Biochemist: The target is the MTTase N-terminal domain of tRNA-2-methylthio-N(6)-dimethylallyladenosine synthase from Pelobacter propionicus: NYVYIETFGCQMNVNDSERILTMLADIGYVPTQEPARARLILLNTCSVRAGAEEKVYRRLENLVVLKRHNSRLIIGVGGCVAQQEGEALLERIPKLDLVFGTHNLHLLNDMVLAAER

The starting minibinder is: RKKLEFLETLERERGDRVVRLKIYRNKDGDIVIFIFEWDKSMAEYPPAAARIQVPEEEREEFIREVFGKLLQ

Co-folded model of the target and the binder:
Amino acid sequence: NYVYIETFGCQMNVNDSERILTMLADIGYVPTQEPARARLILLNTCSVRAGAEEKVYRRLENLVVLKRHNSRLIIGVGGCVAQQEGEALLERIPKLDLVFGTHNLHLLNDMVLAAER
Amino acid sequence: RKKLEFLETLERERGDRVVRLKIYRNKDGDIVIFIFEWDKSMAEYPPAAARIQVPEEEREEFIREVFGKLLQ
């Protein structure tokens, strides 16, 4: 399985990126630079500037369009905006599959495996 | 347009970990499950969350599998 990780709102910390990829490797994911090939797309949000939420919503709406050509695609959002908004993101964006904040990153693999159905 | 008929909420815990399932049926008769997972020590933060759709005939097996995986 391939994972495409996109940092939105600021530069992603190298440690955060490496932690996410290390965790996902434990369940068989390999990084890709091509979102069209991914089984999993993660939008990692690391800014809390005013208005960042709306920009994240717009980006997620664009990413979920990729599901038209890949019905098995899993799309998730993490980081500061996900920590702030929580499950409201799932309600706002029906094609979004998972949400995890900075304080529950250790649960990422659980939620990905659950979403793989 | 995506109206969901609420069916039930199930919650199980083991130690500090909690898993809650909110279970719905959609217009096509499929089961939509919202899965929430958190540690009690981190309960002030929004839970990790996912949305899954399964056929109705897989409902009970999937519920058992999710609780088993996430709490074991």

Structural biologist: All structures and outcomes here come from computation rather than experiment.

Biochemist: Will Ala49Ile let the binder engage the target more strongly?

Structural biologist: No, less strongly, by prediction. Binder Ala49, on strand 4, makes a backbone-to-backbone hydrogen bond with target Val99. With isoleucine, the binder cannot be placed reliably; the larger side chain may crowd that pairing. The starting design stays.

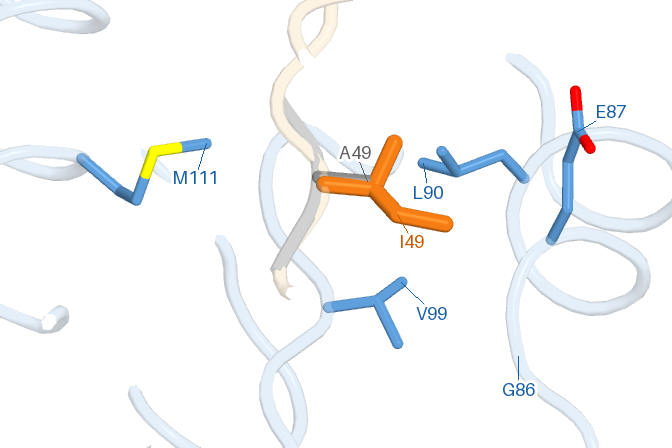
Ala49Ile, with the old side chain gray, the new one orange, and target residues including Glu87, Leu90 and Val99 blue. In every panel, a dashed line is a polar contact in that particular model; some don't hold up in repeat predictions, and the text doesn't count them.

Biochemist: What would you expect Ala49Pro + Ile52Val to do to binding?

Structural biologist: I would expect much weaker binding. The mutant has no trustworthy pose. Proline lacks an amide hydrogen and could disrupt pairing with target Val99, while valine shortens a strand 4 side chain that rests on target Ala114 and Ala115. Either could contribute.

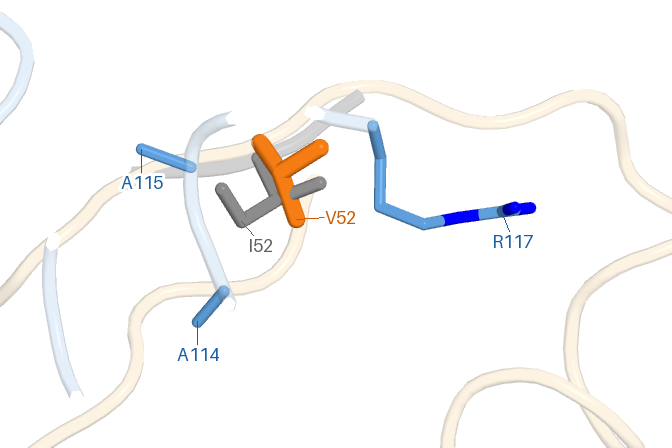
Ile52Val, laid onto the earlier design's pose, with target Ala114, Ala115 and Arg117.

Biochemist: Is Trp38Ile affinity-enhancing, affinity-reducing or neutral?

Structural biologist: Strongly affinity-reducing, as modelled. Binder Trp38, on strand 3, only grazes target Leu107, yet replacing it leaves the binding mode uncertain. That contact hardly explains the loss; perhaps the large ring supports the binder's own fold.

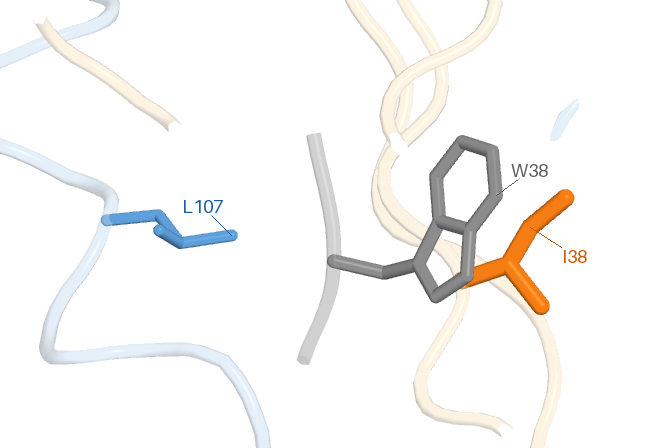
Trp38Ile beside target Leu107.

Biochemist: Will Phe62Arg make the binder hold on more tightly?

Structural biologist: Yes, far more tightly in the prediction, and it becomes the running best. Both residues, on binder helix 1, lie against target Arg117. Elsewhere, binder Ala50 gains target Met111, while binder Ile52 leaves target Ala114 and Ala115. These shifts give no clear explanation, though a flexible, polar side chain may suit this end of the target.

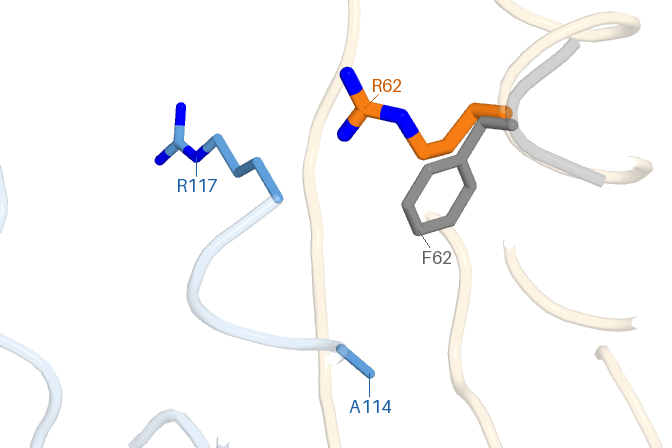
Phe62Arg with target Ala114 and Arg117.

Biochemist: What should Pro46Phe + Arg51Asn do to binding strength?

Structural biologist: It is expected to weaken it greatly, and no dependable pose emerges. Pro46, in a binder loop, touches target Gln83 and Gly86 and has a backbone hydrogen bond with Asn104. Binder Arg51, on strand 4, bonds to the backbone of target Leu90 and Pro94. Asparagine probably lacks that reach, but the loop mutation may also hurt.

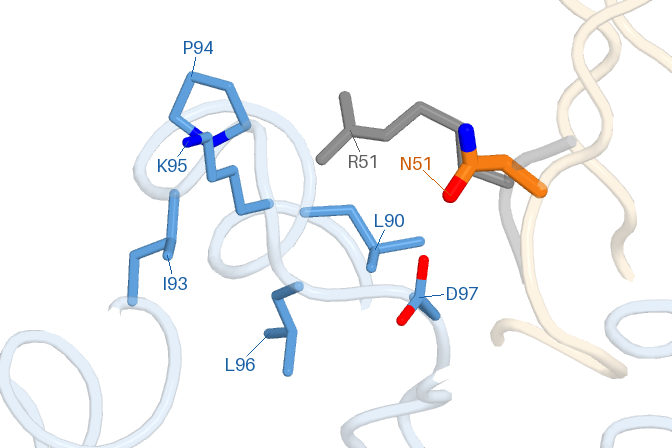
Arg51Asn, laid onto the earlier design's pose, with target Leu90, Pro94 and Asp97.

Biochemist: How would you categorise Met42Ala + Ala49Val?

Structural biologist: Sharply affinity-reducing, by prediction. Trimming Met42 in the binder's loop removes its contact with target His103. Binder Val49 keeps the bond to target Val99 and adds contact with Glu87 and Leu90. Extra contact need not mean a better fit, although the two mutations' effects cannot be separated.

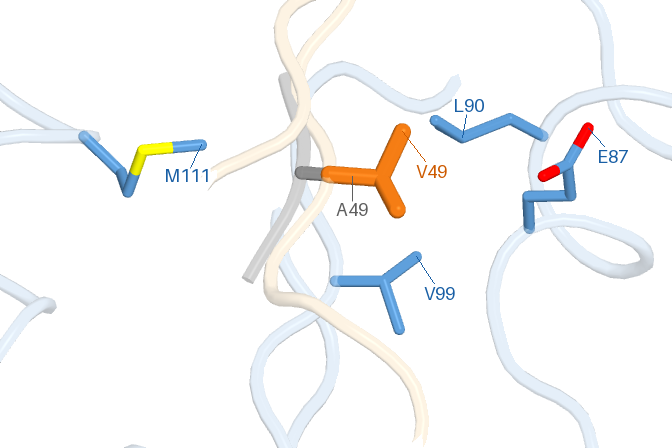
Ala49Val among target Glu87, Leu90, Val99 and Met111.

Biochemist: Will Arg62Met give stronger engagement?

Structural biologist: No, the computed binding is far weaker. Methionine still meets target Arg117, so the contacts do not account for it. Since methionine is also long and flexible, I infer that arginine's charged, hydrogen-bonding tip matters.

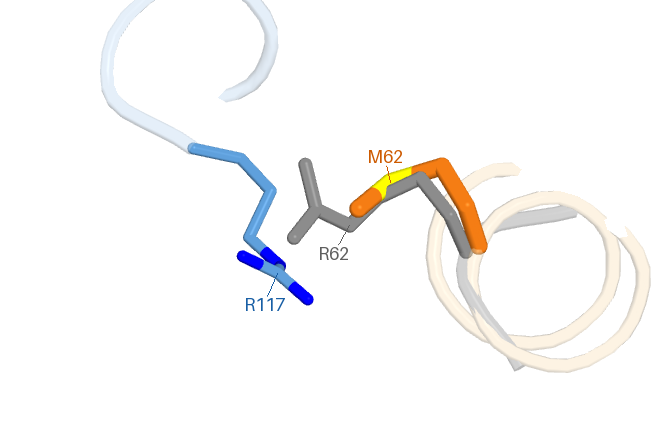
Arg62Met next to target Arg117.

Biochemist: What do you expect from Arg51Ser + Arg62Val + Lys69Tyr?

Structural biologist: Much weaker predicted binding. Binder Ser51 retains backbone pairing with target Asp97 but loses arginine's bonds to Leu90 and Pro94. On the binder's helix, Val62 still touches target Arg117, and Tyr69 newly reaches target Leu113. Removing both arginines plausibly outweighs the added packing.

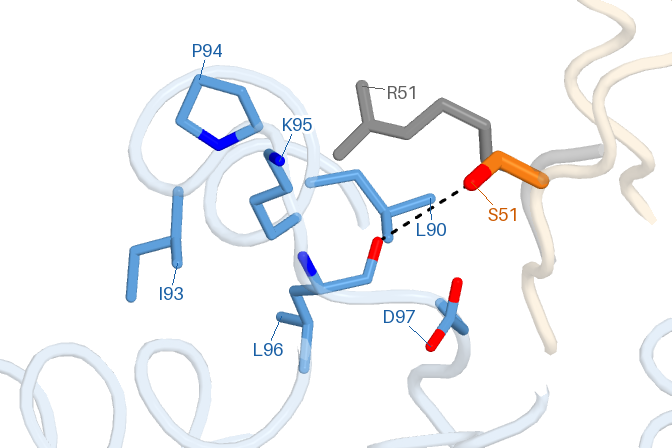
Arg51Ser with target Leu90 and the loop from Ile93 to Asp97.

Biochemist: Which category fits Ile35Val + Ala49Met + Arg51Val?

Structural biologist: Affinity-reducing, by a wide computed margin. Binder position 35, on strand 3, only skims the target either way. Binder Met49 spreads over target Gly86, Glu87, Leu90 and Val99, while binder Val51 touches target Leu90 but cannot make arginine's side-chain hydrogen bonds. Backbone pairing survives at both positions, so it seems insufficient alone.

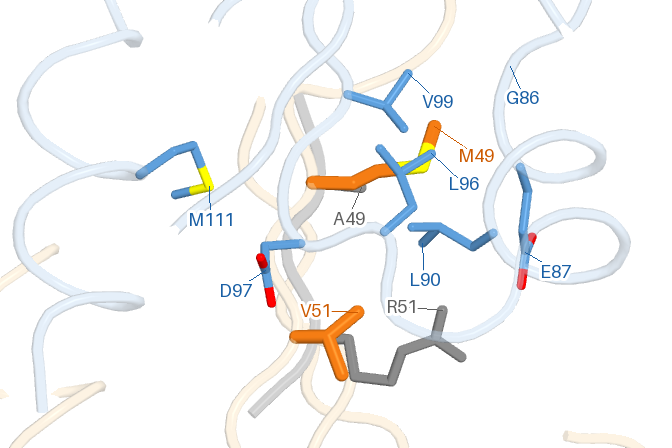
Ala49Met + Arg51Val facing target Glu87, Leu90, Asp97 and Val99.

Biochemist: Will Asp39Glu + Ala48Ile let the binder engage more strongly?

Structural biologist: Yes, more strongly as modelled, and both join Arg62 in the running best. On binder strand 4, Ala48 reaches only target Leu107 and Met111; isoleucine also meets Leu98, Phe100, Asn104 and Leu108, apparently filling a largely hydrophobic pocket. Binder Glu39, on strand 3, keeps the hydrogen bond to target His106 and now leans against it too. Pocket filling is an attractive explanation, but neither mutation appears alone.

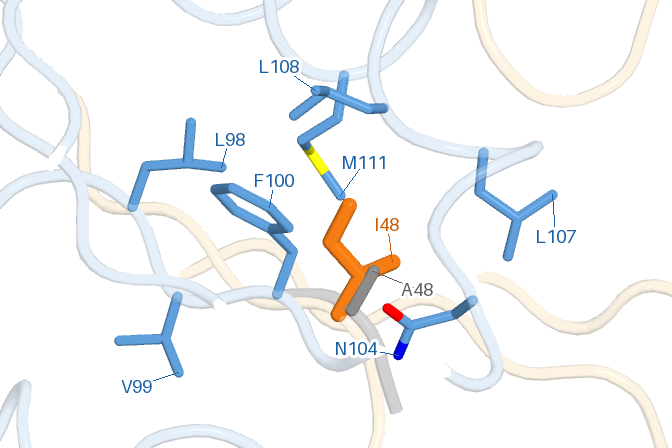
Ala48Ile among target Leu98, Phe100, Asn104, Leu107, Leu108 and Met111.

Biochemist: What effect, if any, should Phe36Arg + Arg62Trp + Leu70Asn have?

Structural biologist: It is predicted to weaken binding. Arg36, on binder strand 3, adds a salt bridge to target Glu87. However, binder Arg62 hydrogen-bonds to the backbone of target Ala114 in the running best, and tryptophan loses that bond. Asn70, on the binder's helix, gives up most of leucine's packing against target Asp110, Met111 and Ala114. Those losses may exceed the salt bridge's worth.

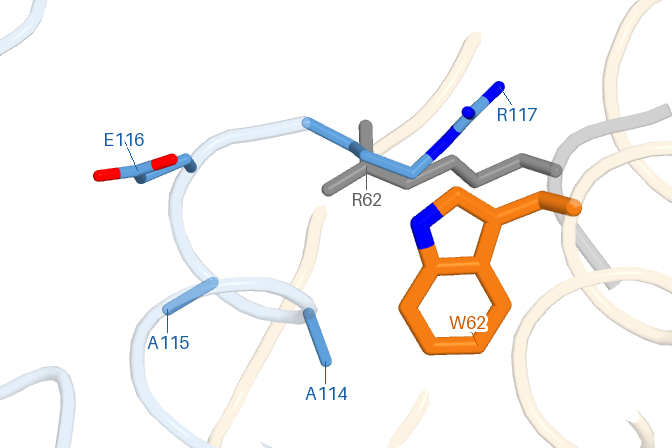
Arg62Trp with target Ala114, Ala115, Glu116 and Arg117.

Biochemist: Is Tyr45Leu + Ile52Val enhancing, reducing or neutral?

Structural biologist: Affinity-neutral in the prediction, so the running best is unchanged. Leu45 in the binder's loop touches target His103 as tyrosine does, and binder Val52 keeps isoleucine's contact with target Ala115. Smaller hydrophobic side chains appear adequate for both jobs.

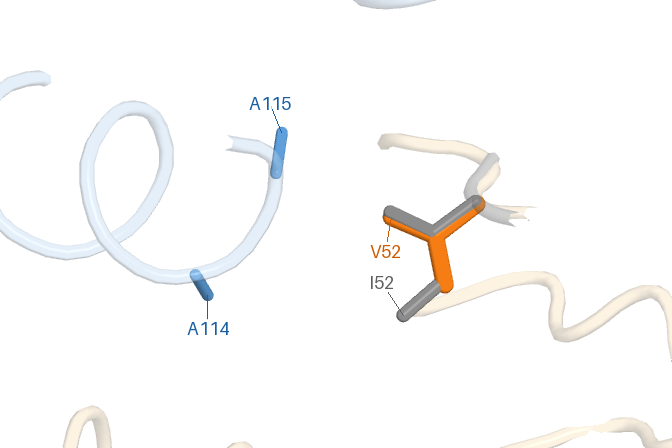
Ile52Val beside target Ala114 and Ala115.

Biochemist: Will Glu37Leu + Glu61Arg + Glu65Asp tighten binding?

Structural biologist: Yes, it is predicted to, and all three are carried forward. Leu37, on binder strand 3, keeps the contact with target Leu107 while removing a negative charge from a hydrophobic patch near target Asp110. Binder Arg17 regains a salt bridge to that aspartate, and binder Arg62 adds a bond to the backbone of target Glu116. Neither Arg61 nor Asp65 on the binder's helix contacts the target steadily, and Glu65's salt bridge to target Arg117 disappears. Leucine is a plausible contributor, but its effect is not isolated.

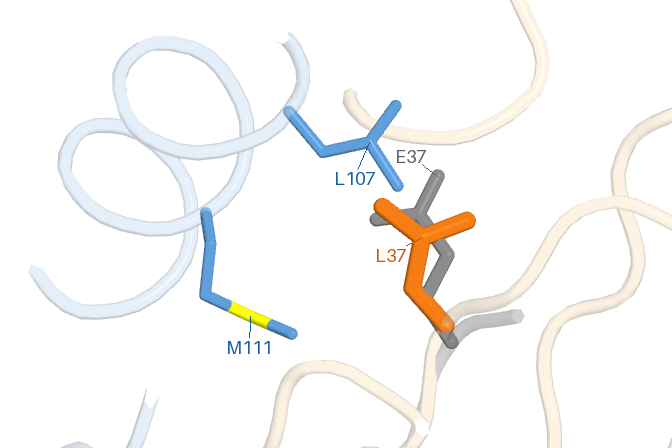
Glu37Leu with target Leu107 and Met111.

Biochemist: What would Ile48Leu + Ala49His + Arg51Tyr do to binding?

Structural biologist: Weaken it greatly, according to the prediction. Binder Leu48 no longer reaches target Leu98 or Leu108, suggesting that shape matters in the pocket as well as hydrophobicity. Binder His49 brings bulk against target Gly86. Binder Tyr51 rests on target Leu90 but forfeits arginine's bonds, which in the running best reach the backbone of target Leu90, Ile93, Pro94 and Leu96.

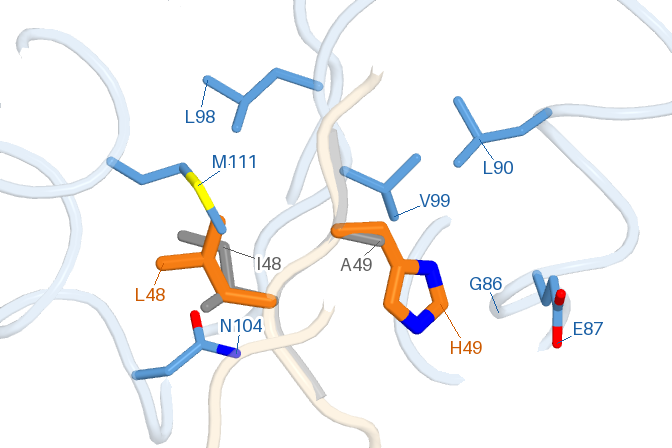
Ile48Leu + Ala49His with target Gly86, Leu98, Val99, Asn104 and Met111.

Biochemist: How would you classify Leu37Glu + Arg51Val?

Structural biologist: Heavily affinity-reducing, as computed. The mutant's placement is too uncertain to read contacts from. Chemically, it returns a charge to the position facing target Leu107 and removes the hydrogen-bond donors that grip the target loop around Pro94; both could be costly.

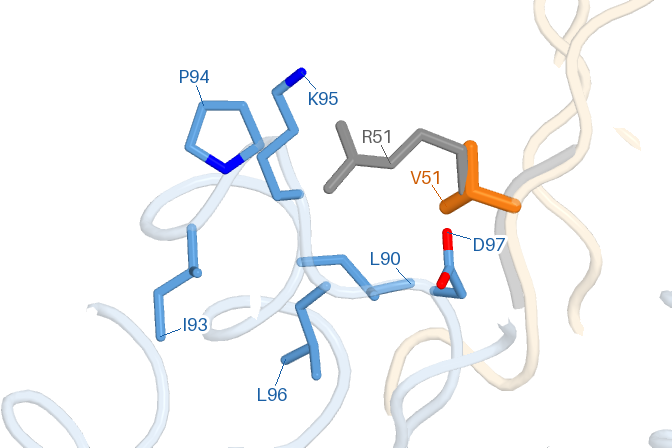
Arg51Val, laid onto the earlier design's pose, with target Leu90, Ile93, Pro94 and Leu96.

Biochemist: Will Ile52Trp + Val66Tyr + Leu70Gln let the binder engage more strongly?

Structural biologist: No, far less strongly, by prediction. Binder Trp52 shifts contact from target Ala115 to Ala114, where Tyr66 on the binder's helix also settles in place of a glancing valine. Binder Gln70 trades leucine's packing for a bond to the backbone of target Asp110. Binder Arg62 loses its bond to target Ala114, possibly because the two rings crowd that spot.

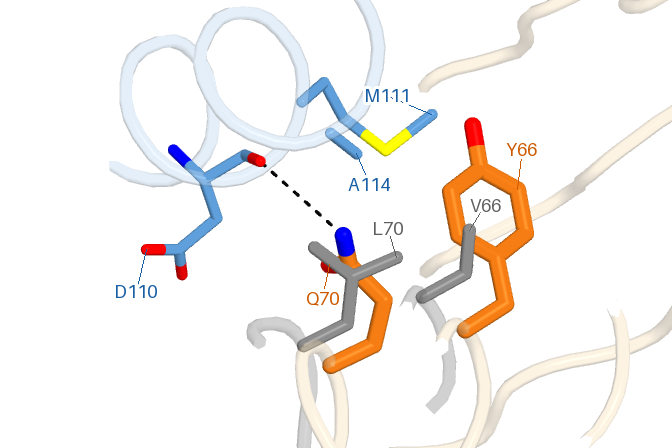
Leu70Gln + Val66Tyr with target Asp110, Met111 and Ala114.

Biochemist: Which design is best overall?

Structural biologist: The one carrying Glu37Leu + Asp39Glu + Ala48Ile + Glu61Arg + Phe62Arg + Glu65Asp. It has a confidently modelled interface and is predicted to bind far better than the start: RKKLEFLETLERERGDRVVRLKIYRNKDGDIVIFIFLWEKSMAEYPPIAARIQVPEEERERRIRDVFGKLLQ

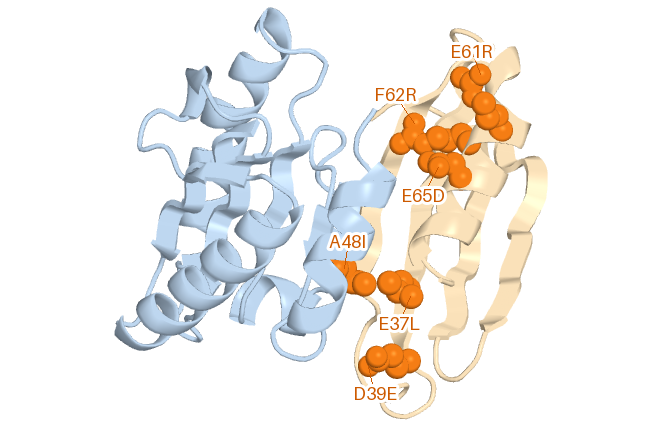
The whole final complex, with the target pale blue, the binder pale orange, and side chains that differ from the start as orange spheres.

Biochemist: What does this target want from a binder?

Structural biologist: The predictions favor a strand that pairs with the backbone of target Val99 and Asp97 through binder positions 49 and 51. Along it, they prefer a small alanine at 49, isoleucine at 48 for the pocket around target Phe100 and Leu108, and arginine at 51 to bond with the target backbone around Pro94. Arginine at binder position 62, which comes to bond with the backbone of target Ala114 through Glu116, gives the only gain traceable to a single mutation.

Around that core, the favored binder has Leu37 on target Leu107, Glu39 at target His106, and Leu70 against target Met111 and Ala114. These preferences, like those at 48 and 51, rest on combined mutations. Binder positions 45 and 52 appear to tolerate smaller hydrophobic residues. The predictions argue against bulk or proline at 49, replacing Trp38 or the arginines at 51 and 62, and combining large rings near target Ala114 with a polar residue at binder position 70.